A binder for this site on Cryptococcus glucosamine 6-phosphate N-acetyltransferase has to cover a chemically mixed surface, where aromatic and aliphatic side chains lie among hydroxyls, amides and a carboxylate. Burying the greasy groups is generally favorable, but burying the polar ones strips them of water, a cost that new hydrogen bonds must repay.

The target sequence was: MASHNLDLLFDPSIIPAPVQDSLGDDLYLRPLASTDFSRGHFELLSVLTVAPTQSPSAYKDIFDEMKAAGNVYFTIVIVHRQTDQLVACGSLIVERKFLRNAGLVGHIEDIAVSKSMQGRKLGLKIINTLEDVGRARGCYKIILDCSDKNIPFYEKCGFKHKEFQMVRYMAEPADGRVQTPSKL

The starting design, a 72-residue minibinder, was: SPPSEKEKADLRELIAALKENLGRLEKKLAEAKEMLKKTGDEKKYKPLQAALRSFMKVVRKFIARAEKRLAQ

Structure prediction before any mutation:
């Protein structure tokens, strides 16, 4: 397997083996690697929102922080074999609760698919794999947030619209001070 | 608002790393073009070239956005 020498975010054995069979010979799926900055991870994420600006050294520090949390961060990627570039990604974040008999809730975040791979249902494959990881991890439910236009897609994936997201943005202390969110 | 000196330093490092990735993709594209010329295997090398060009377009766009931010 091309990932044998990679520093992976989590143990790949939690990913069901049949997932690889569905990708075709030109693609493979694995956990995020600490070196995926060089395989176009930020470029892939830039299709979602404002492009990330962390330095490569900050990328490694963040990866190490996520890995050290253990059994919390499950970011997976799909890699194009011939180019060694990431073409899809998605994250599952596992929340431990006291409620629901000390239950686990999986949160799907940051699903991105390269435009070069449109029409191969890679977004669906990422979602299904993250659900399988969440199941294996012990989550009693999986939740996500999406824009209104994506609701039909997720309903076809088996999700139901339940709640509304409430957001409040915190001011970042740039020079050790809290800034007010007075700008609109 | 203009980037801080810390943000500028981070942007320079990011841009340098993106240009390195672009360089690797450019090498792979040149190799794919040479292999097409040598073998004539269009079914293999034309889709590979198209994929590489698509990835390079995204990397170039990212570099341009980061450079624009750096120049603010």
């Amino acid at each position: 397997m091309a990932s044998h020498n990679l520093d992976l975010l989590f143990d790949p054995s939690i990913i069901p083996a049949p997932v690889q069979d569905s990708l075709g010979d030109d693609l493979y799926l694995r956990p995020l690697a600490s070196t995926d900055f060089s395989r176009g991870h930020f470029e892939l994420l830039s299709v979602l929102t404002v492009a990330p600006t962390q330095s490569p050294s900050a990328y490694k520090d963040i990866f190490d922080e996520m890995k050290a949390a253990g059994n919390v961060y499950f970011t997976i990627v799909i890699v194009h074999r011939q180019t060694d570039q990431l073409v899809a990604c998605g994250s599952l974040i596992v929340e431990r609760k006291f409620l629901r008999n000390a239950g686990l809730v999986g949160h799907i975040e940051d699903i991105a698919v390269s435009k070069s791979m449109q029409g191969r249902k890679l977004g669906l494959k990422i979602i299904n794999t993250l659900e399988d990881v969440g199941r294996a991890r012990g989550c009693y439910k999986i939740i996500l947030d999406c824009s209104d236009k994506n609701i039909p897609f997720y309903e076809k994936c088996g999700f139901k619209h339940k709640e509304f997201q409430m957001v409040r943005y915190m001011a970042e202390p740039a020079d050790g001070r809290v800034q007010t969110p007075s700008k609109l | 608002s203009p980037p801080s000196e810390k943000e500028k330093a981070d942007l320079r490092e990011l841009i340098a790393a993106l240009k390195e990735n672009l360089g690797r993709l450019e090498k792979k594209l040149a190799e794919a073009k040479e292999m097409l010329k040598k073998t004539g295997d269009e079914k293999k090398y034309k889709p590979l070239q198209a994929a590489l060009r698509s990835f390079m377009k995204v990397v170039r766009k990212f570099i341009a956005r980061a450079e624009k931010r750096l120049a603010q």

All structures and outcomes here are a model's predictions, plausible but never checked by experiment. The binder met the target with two helices. Helix 1 lay along target F37, E43 and the loop around T53, while helix 2 ran from target Q82 and T83 past Q85 to F42 and E43. Mutations always refer to binder residues, and each mutant was built on, and compared with, the best design so far.

The first mutant, V59→T in helix 2, scored above the starting design. Valine had rested against target E43, whereas threonine only grazed it. Threonine has nearly the same shape but trades a methyl for a hydroxyl, which probably made it a better neighbor for a carboxylate. T59 was carried forward.

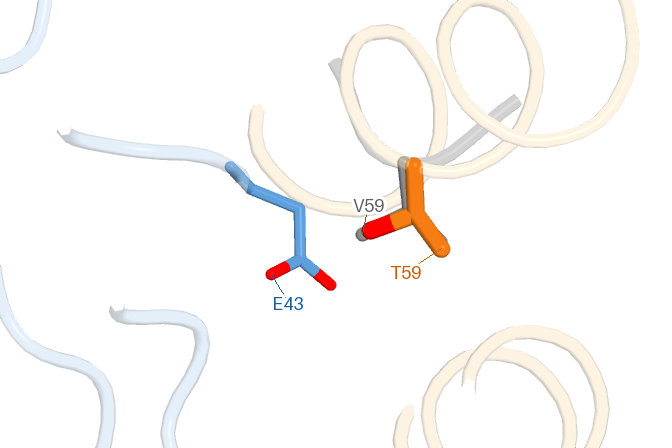
V59→T beside target E43, with the old side chain in gray, the new one in orange and target residues in blue. These views use one predicted model apiece and draw its polar contacts as dashes; the text follows the consensus of the predictions, so the two can differ.

F55→Y, also in helix 2, was predicted to be very harmful. Phenylalanine had lain against target T83, Q85 and V87. Tyrosine kept T83 and Q85 but left V87 and hydrogen-bonded to target S116, while binder T59 gained a hydrogen bond to target E43. The new bonds may not have repaid the lost nonpolar contact. F55 stayed.

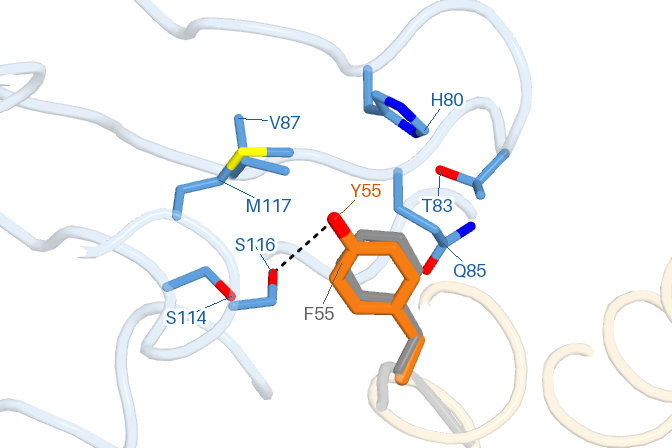
F55→Y among target H80, T83, Q85, V87 and S116.

A17→R + L52→F + A66→G scored far below the best design so far. In helix 1, R17 kept alanine's contact with target F37 and added P56. In helix 2, F52 met target T83 as leucine had, position 66 stayed off the target, and binder K28 of helix 1 lost T83. Glycine tends to destabilize helices, but no single mutation could be blamed. The set was dropped.

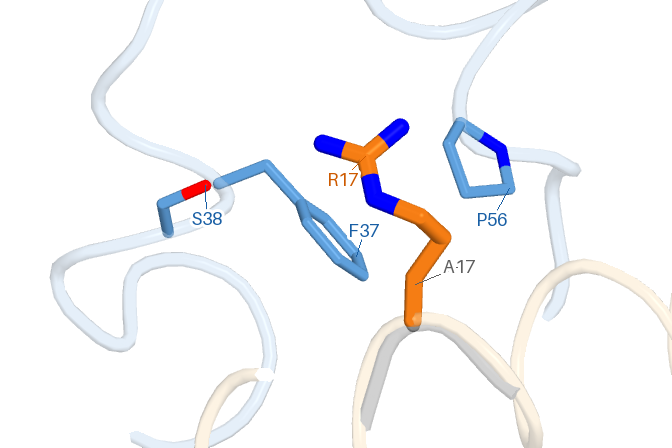
A17→R near target F37, S38 and P56.

With T59→H, the mutant fell far below the best design so far. Histidine pressed against target E43 and hydrogen-bonded to it, much more contact than threonine had made, but binder N21 lost its own bond to E43. The larger ring may have crowded the carboxylate and displaced an existing partner. T59 was retained.

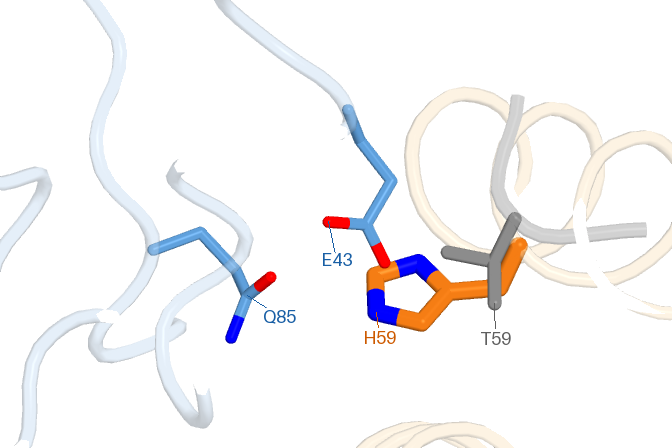
T59→H beside target E43 and Q85.

E13→N, in helix 1, was predicted to be harmless, though no improvement. Glutamate had lain along target S55 and P56 and hydrogen-bonded to S57, while the shorter asparagine only brushed S55 and P56. That loss seemed to cost little in this design, and E13 remained.

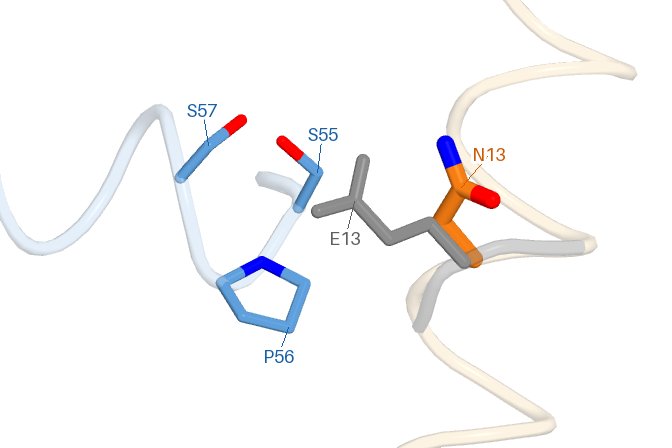
E13→N facing target S55, P56 and S57.

A51→L, in helix 2, was predicted to be helpful. Alanine had scarcely reached target H80, but leucine settled against both H80 and M117. A longer nonpolar side chain probably filled space that a methyl group left open. L51 joined T59 in the best design so far.

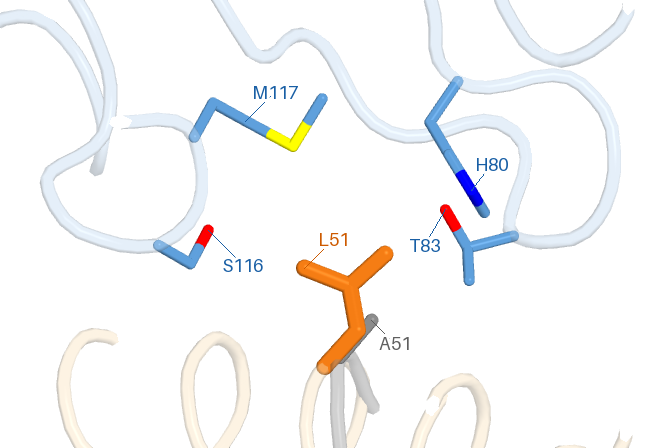
A51→L near target H80, T83, S116 and M117.

The mutant L48→Q + F55→Y + R65→Q, all in helix 2, scored above the best design so far. Q48 extended leucine's contact with target Q82 to H80 and T83, a polar patch suited to an amide. Y55 left target T83 and V87, kept Q85, nestled against G40, E43 and L44, and hydrogen-bonded to the backbone of L86. Q65 gave up arginine's contact with target L184.

Helix 1 contacts changed too. Binder E13 gained hydrogen bonds to target S55 and S57, and L14 reached S55, while binder D10, L11 and L18 lost their hold on target S55, T53 and E43, respectively. Tyrosine at 55 had been very harmful earlier, so its different seating among new neighbors may have mattered, although this mutant could not apportion the credit. All three mutations were carried forward.

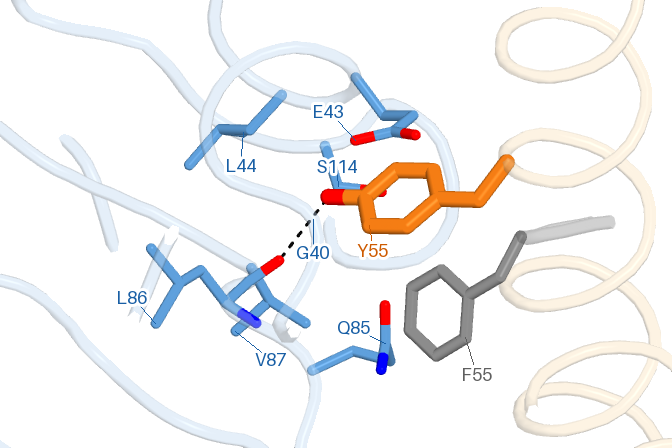
F55→Y among target G40, E43, L44, Q85 and L86.

E13→Q + L14→M + F62→L was predicted to be harmful. Q13 preserved most of glutamate's interactions but lost the bond to the backbone of target S57. In helix 1, M14 held target T53 and let go of F37 and S55. In helix 2, L62 touched only target A51, where phenylalanine had covered F42, E43 and T53. Weaker contact with the target's aromatic rings was a plausible cause, though the mutations were not separated. None was kept.

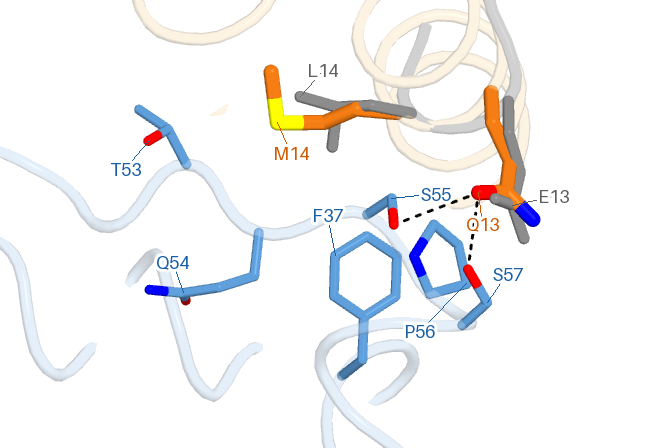
E13→Q and L14→M near target F37 and the stretch from T53 to S57.

Q48→F scored below the best design so far. The ring kept target H80 and Q82 but lost T83, and binder F62 moved from target T53 to A51. A bulky, rigid ring may have fitted this polar patch poorly. Q48 stayed.

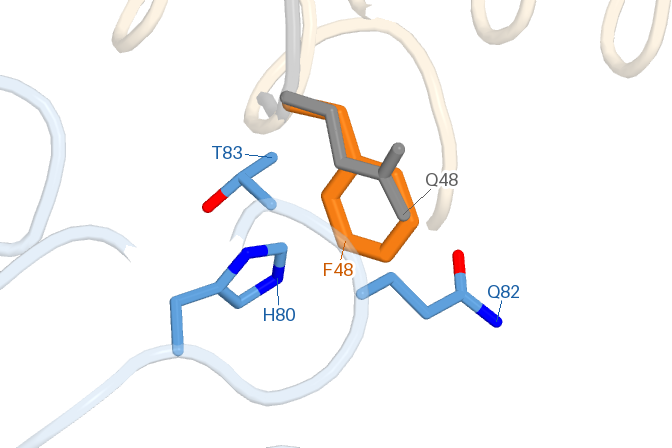
Q48→F beside target H80, Q82 and T83.

L18→K + N21→I + A50→K scored level with the best design so far. In helix 1, K18 kept leucine's contact with target F37 and added a salt bridge to E43. I21 lay against target F37 and S38 in place of asparagine's bond to the F37 backbone, and binder R24 lost its bond to S38. In helix 2, K50 leaned on target S116, which alanine had only skimmed. Gains and losses may have canceled, and the set was not adopted.

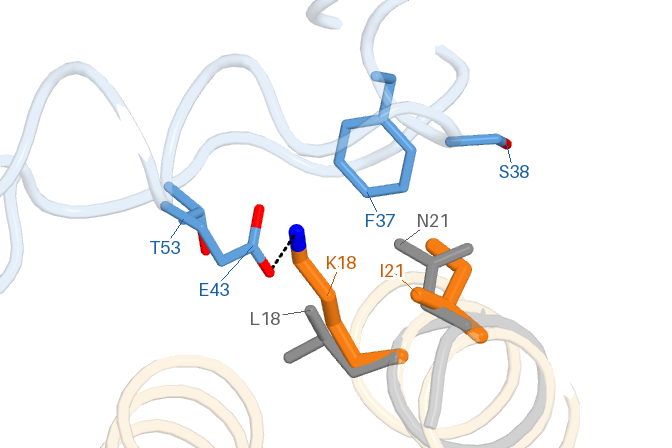
L18→K and N21→I near target F37, S38 and E43.

On its own, L14→V was predicted to be harmful. Leucine had spanned target F37, T53 and S55, but valine reached only S55, and binder E13 lost its hydrogen bond to that serine. Valine was probably too short to bridge the ring and the loop, so L14 remained.

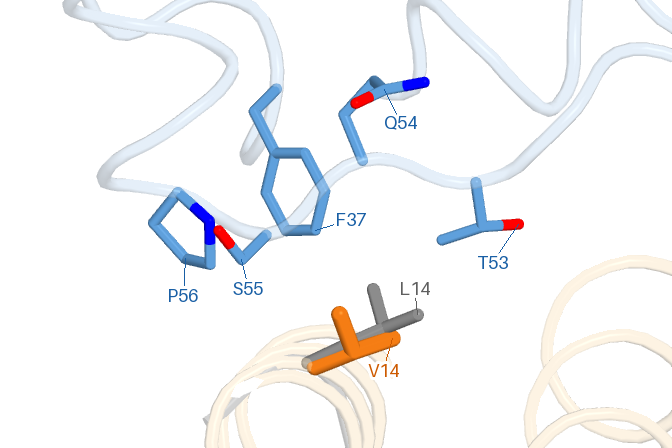
L14→V near target F37, T53 and S55.

Q48→I came out as harmless, scoring about the same as the best design so far. Isoleucine retained only target H80, losing Q82 and T83, while binder Y55 picked up target S114. A polar side chain was apparently not essential here, but with no gain, Q48 was kept.

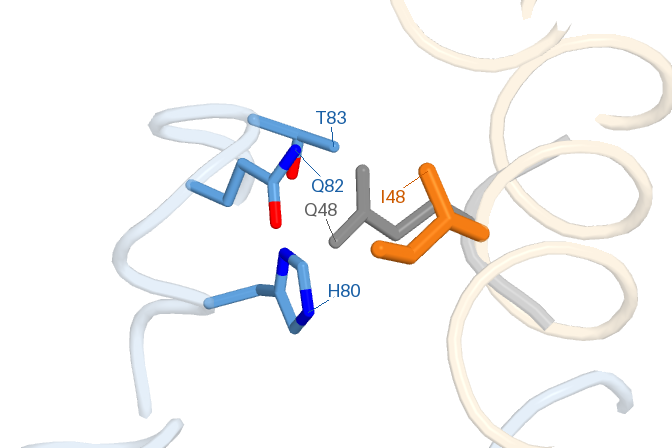
Q48→I beside target H80, Q82 and T83.

Restoring the starting residue with Q48→L scored below the best design so far. Leucine touched target Q82 and T83 but not H80, even as binder L51 gained target H80 and S116, and Y55 gained S114. This reversal isolated a predicted benefit of glutamine over leucine, and Q48 stayed. The contacts did not fully explain the preferences at 48, since isoleucine was tolerated with H80 alone while phenylalanine reached H80 and did worse.

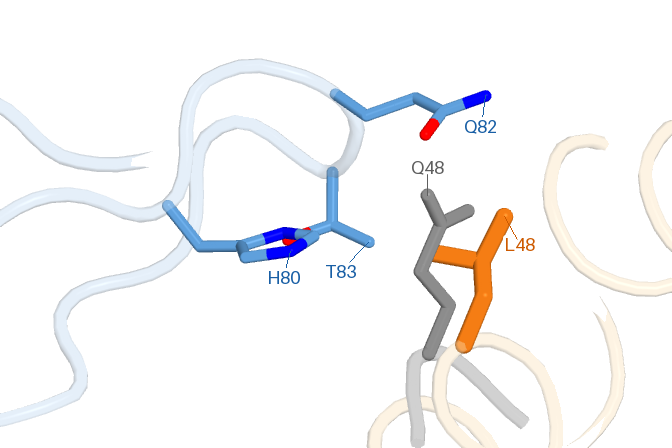
Q48→L beside target H80, Q82 and T83.

D10→E, early in helix 1, was predicted to make no real difference. Both acids merely skirted target S55, so the extra methylene seemed to find nothing new to engage. D10 was left in place.

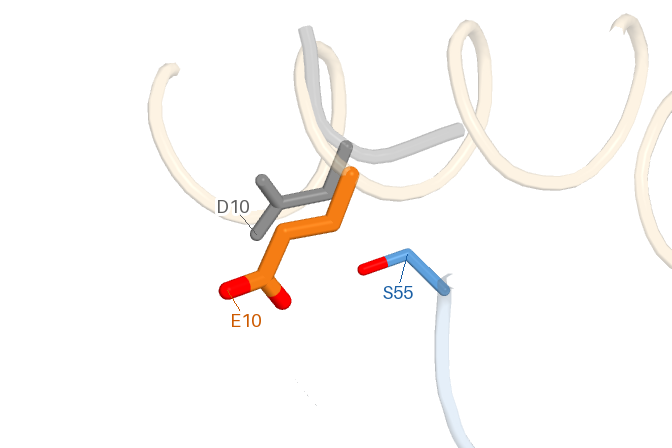
D10→E near target S55.

The mutant L51→P scored below the best design so far. Leucine, which by then rested on target V87, gave way to a proline touching S116. Binder Q48 also lost target H80, and Y55 lost G40. Proline lacks the backbone NH that a helix uses for hydrogen bonding, so it may have distorted helix 2 as well as shortening the side chain's reach. L51 was retained.

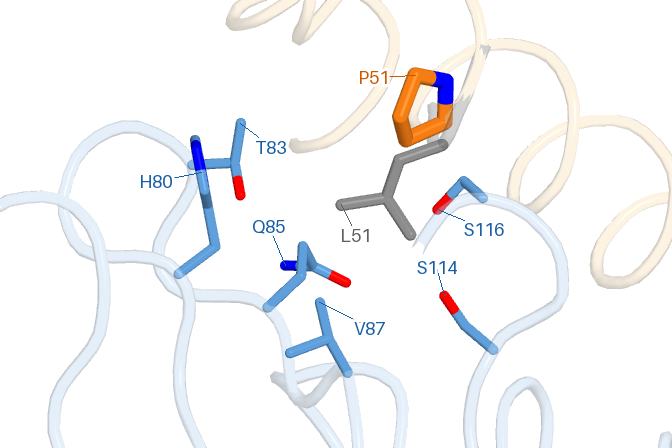
L51→P near target H80, V87 and S116.

E13→H + R24→N + T59→H was predicted to be very harmful. H13 still lay on target S55 and P56 but lost glutamate's hydrogen bonds, and N24, in helix 1, lost arginine's bond to target S38. H59 bonded to target E43, as threonine by then did, and also pressed against it. Binder N21 lost its bond to the target F37 backbone, and F62 shifted from target T53 to A51. T59→H had been very harmful alone, making it a likely contributor, but the other mutations may have added to the cost. The set was rejected.

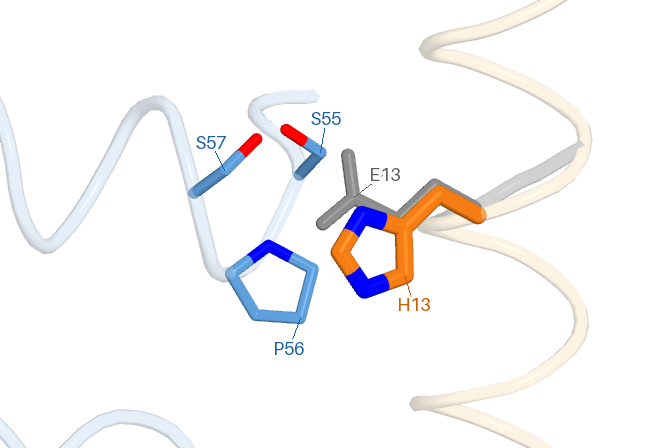
E13→H facing target S55, P56 and S57.

The best design overall carried L48→Q + A51→L + F55→Y + V59→T + R65→Q. It scored far above the starting design, and its interface was predicted with confidence.

Its sequence was: SPPSEKEKADLRELIAALKENLGRLEKKLAEAKEMLKKTGDEKKYKPQQALLRSYMKVTRKFIAQAEKRLAQ

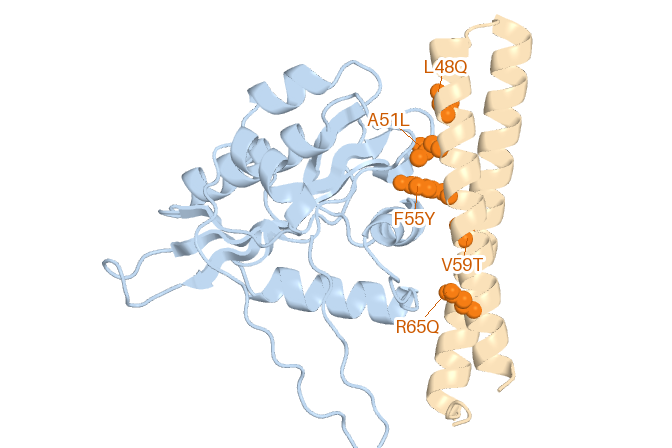
The final complex, with the target in pale blue, the binder in pale orange and side chains that differ from the start as orange spheres.

On helix 2, the predictions favored a small polar threonine at binder position 59 beside target E43, and leucine at 51 reaching toward target H80, M117 or V87. At 48, facing target H80, Q82 and T83, they favored glutamine, with isoleucine about equal. Tyrosine at 55, bonded to the target L86 backbone, was favored only in the company of Q48, L51 and Q65. F62 covered target F42, E43 and T53, though it was never tested alone.

On helix 1, the predictions favored leucine at 14, long enough to span target F37, T53 and S55. Binder E13, N21 and R24 supplied hydrogen bonds, but each could be lost in some mutant without a net predicted cost. The choices to avoid were histidine at 59, proline at 51, valine at 14, and phenylalanine or leucine at 48. An added hydrogen bond was not enough to earn a better prediction, especially when neighboring contacts were lost along the way.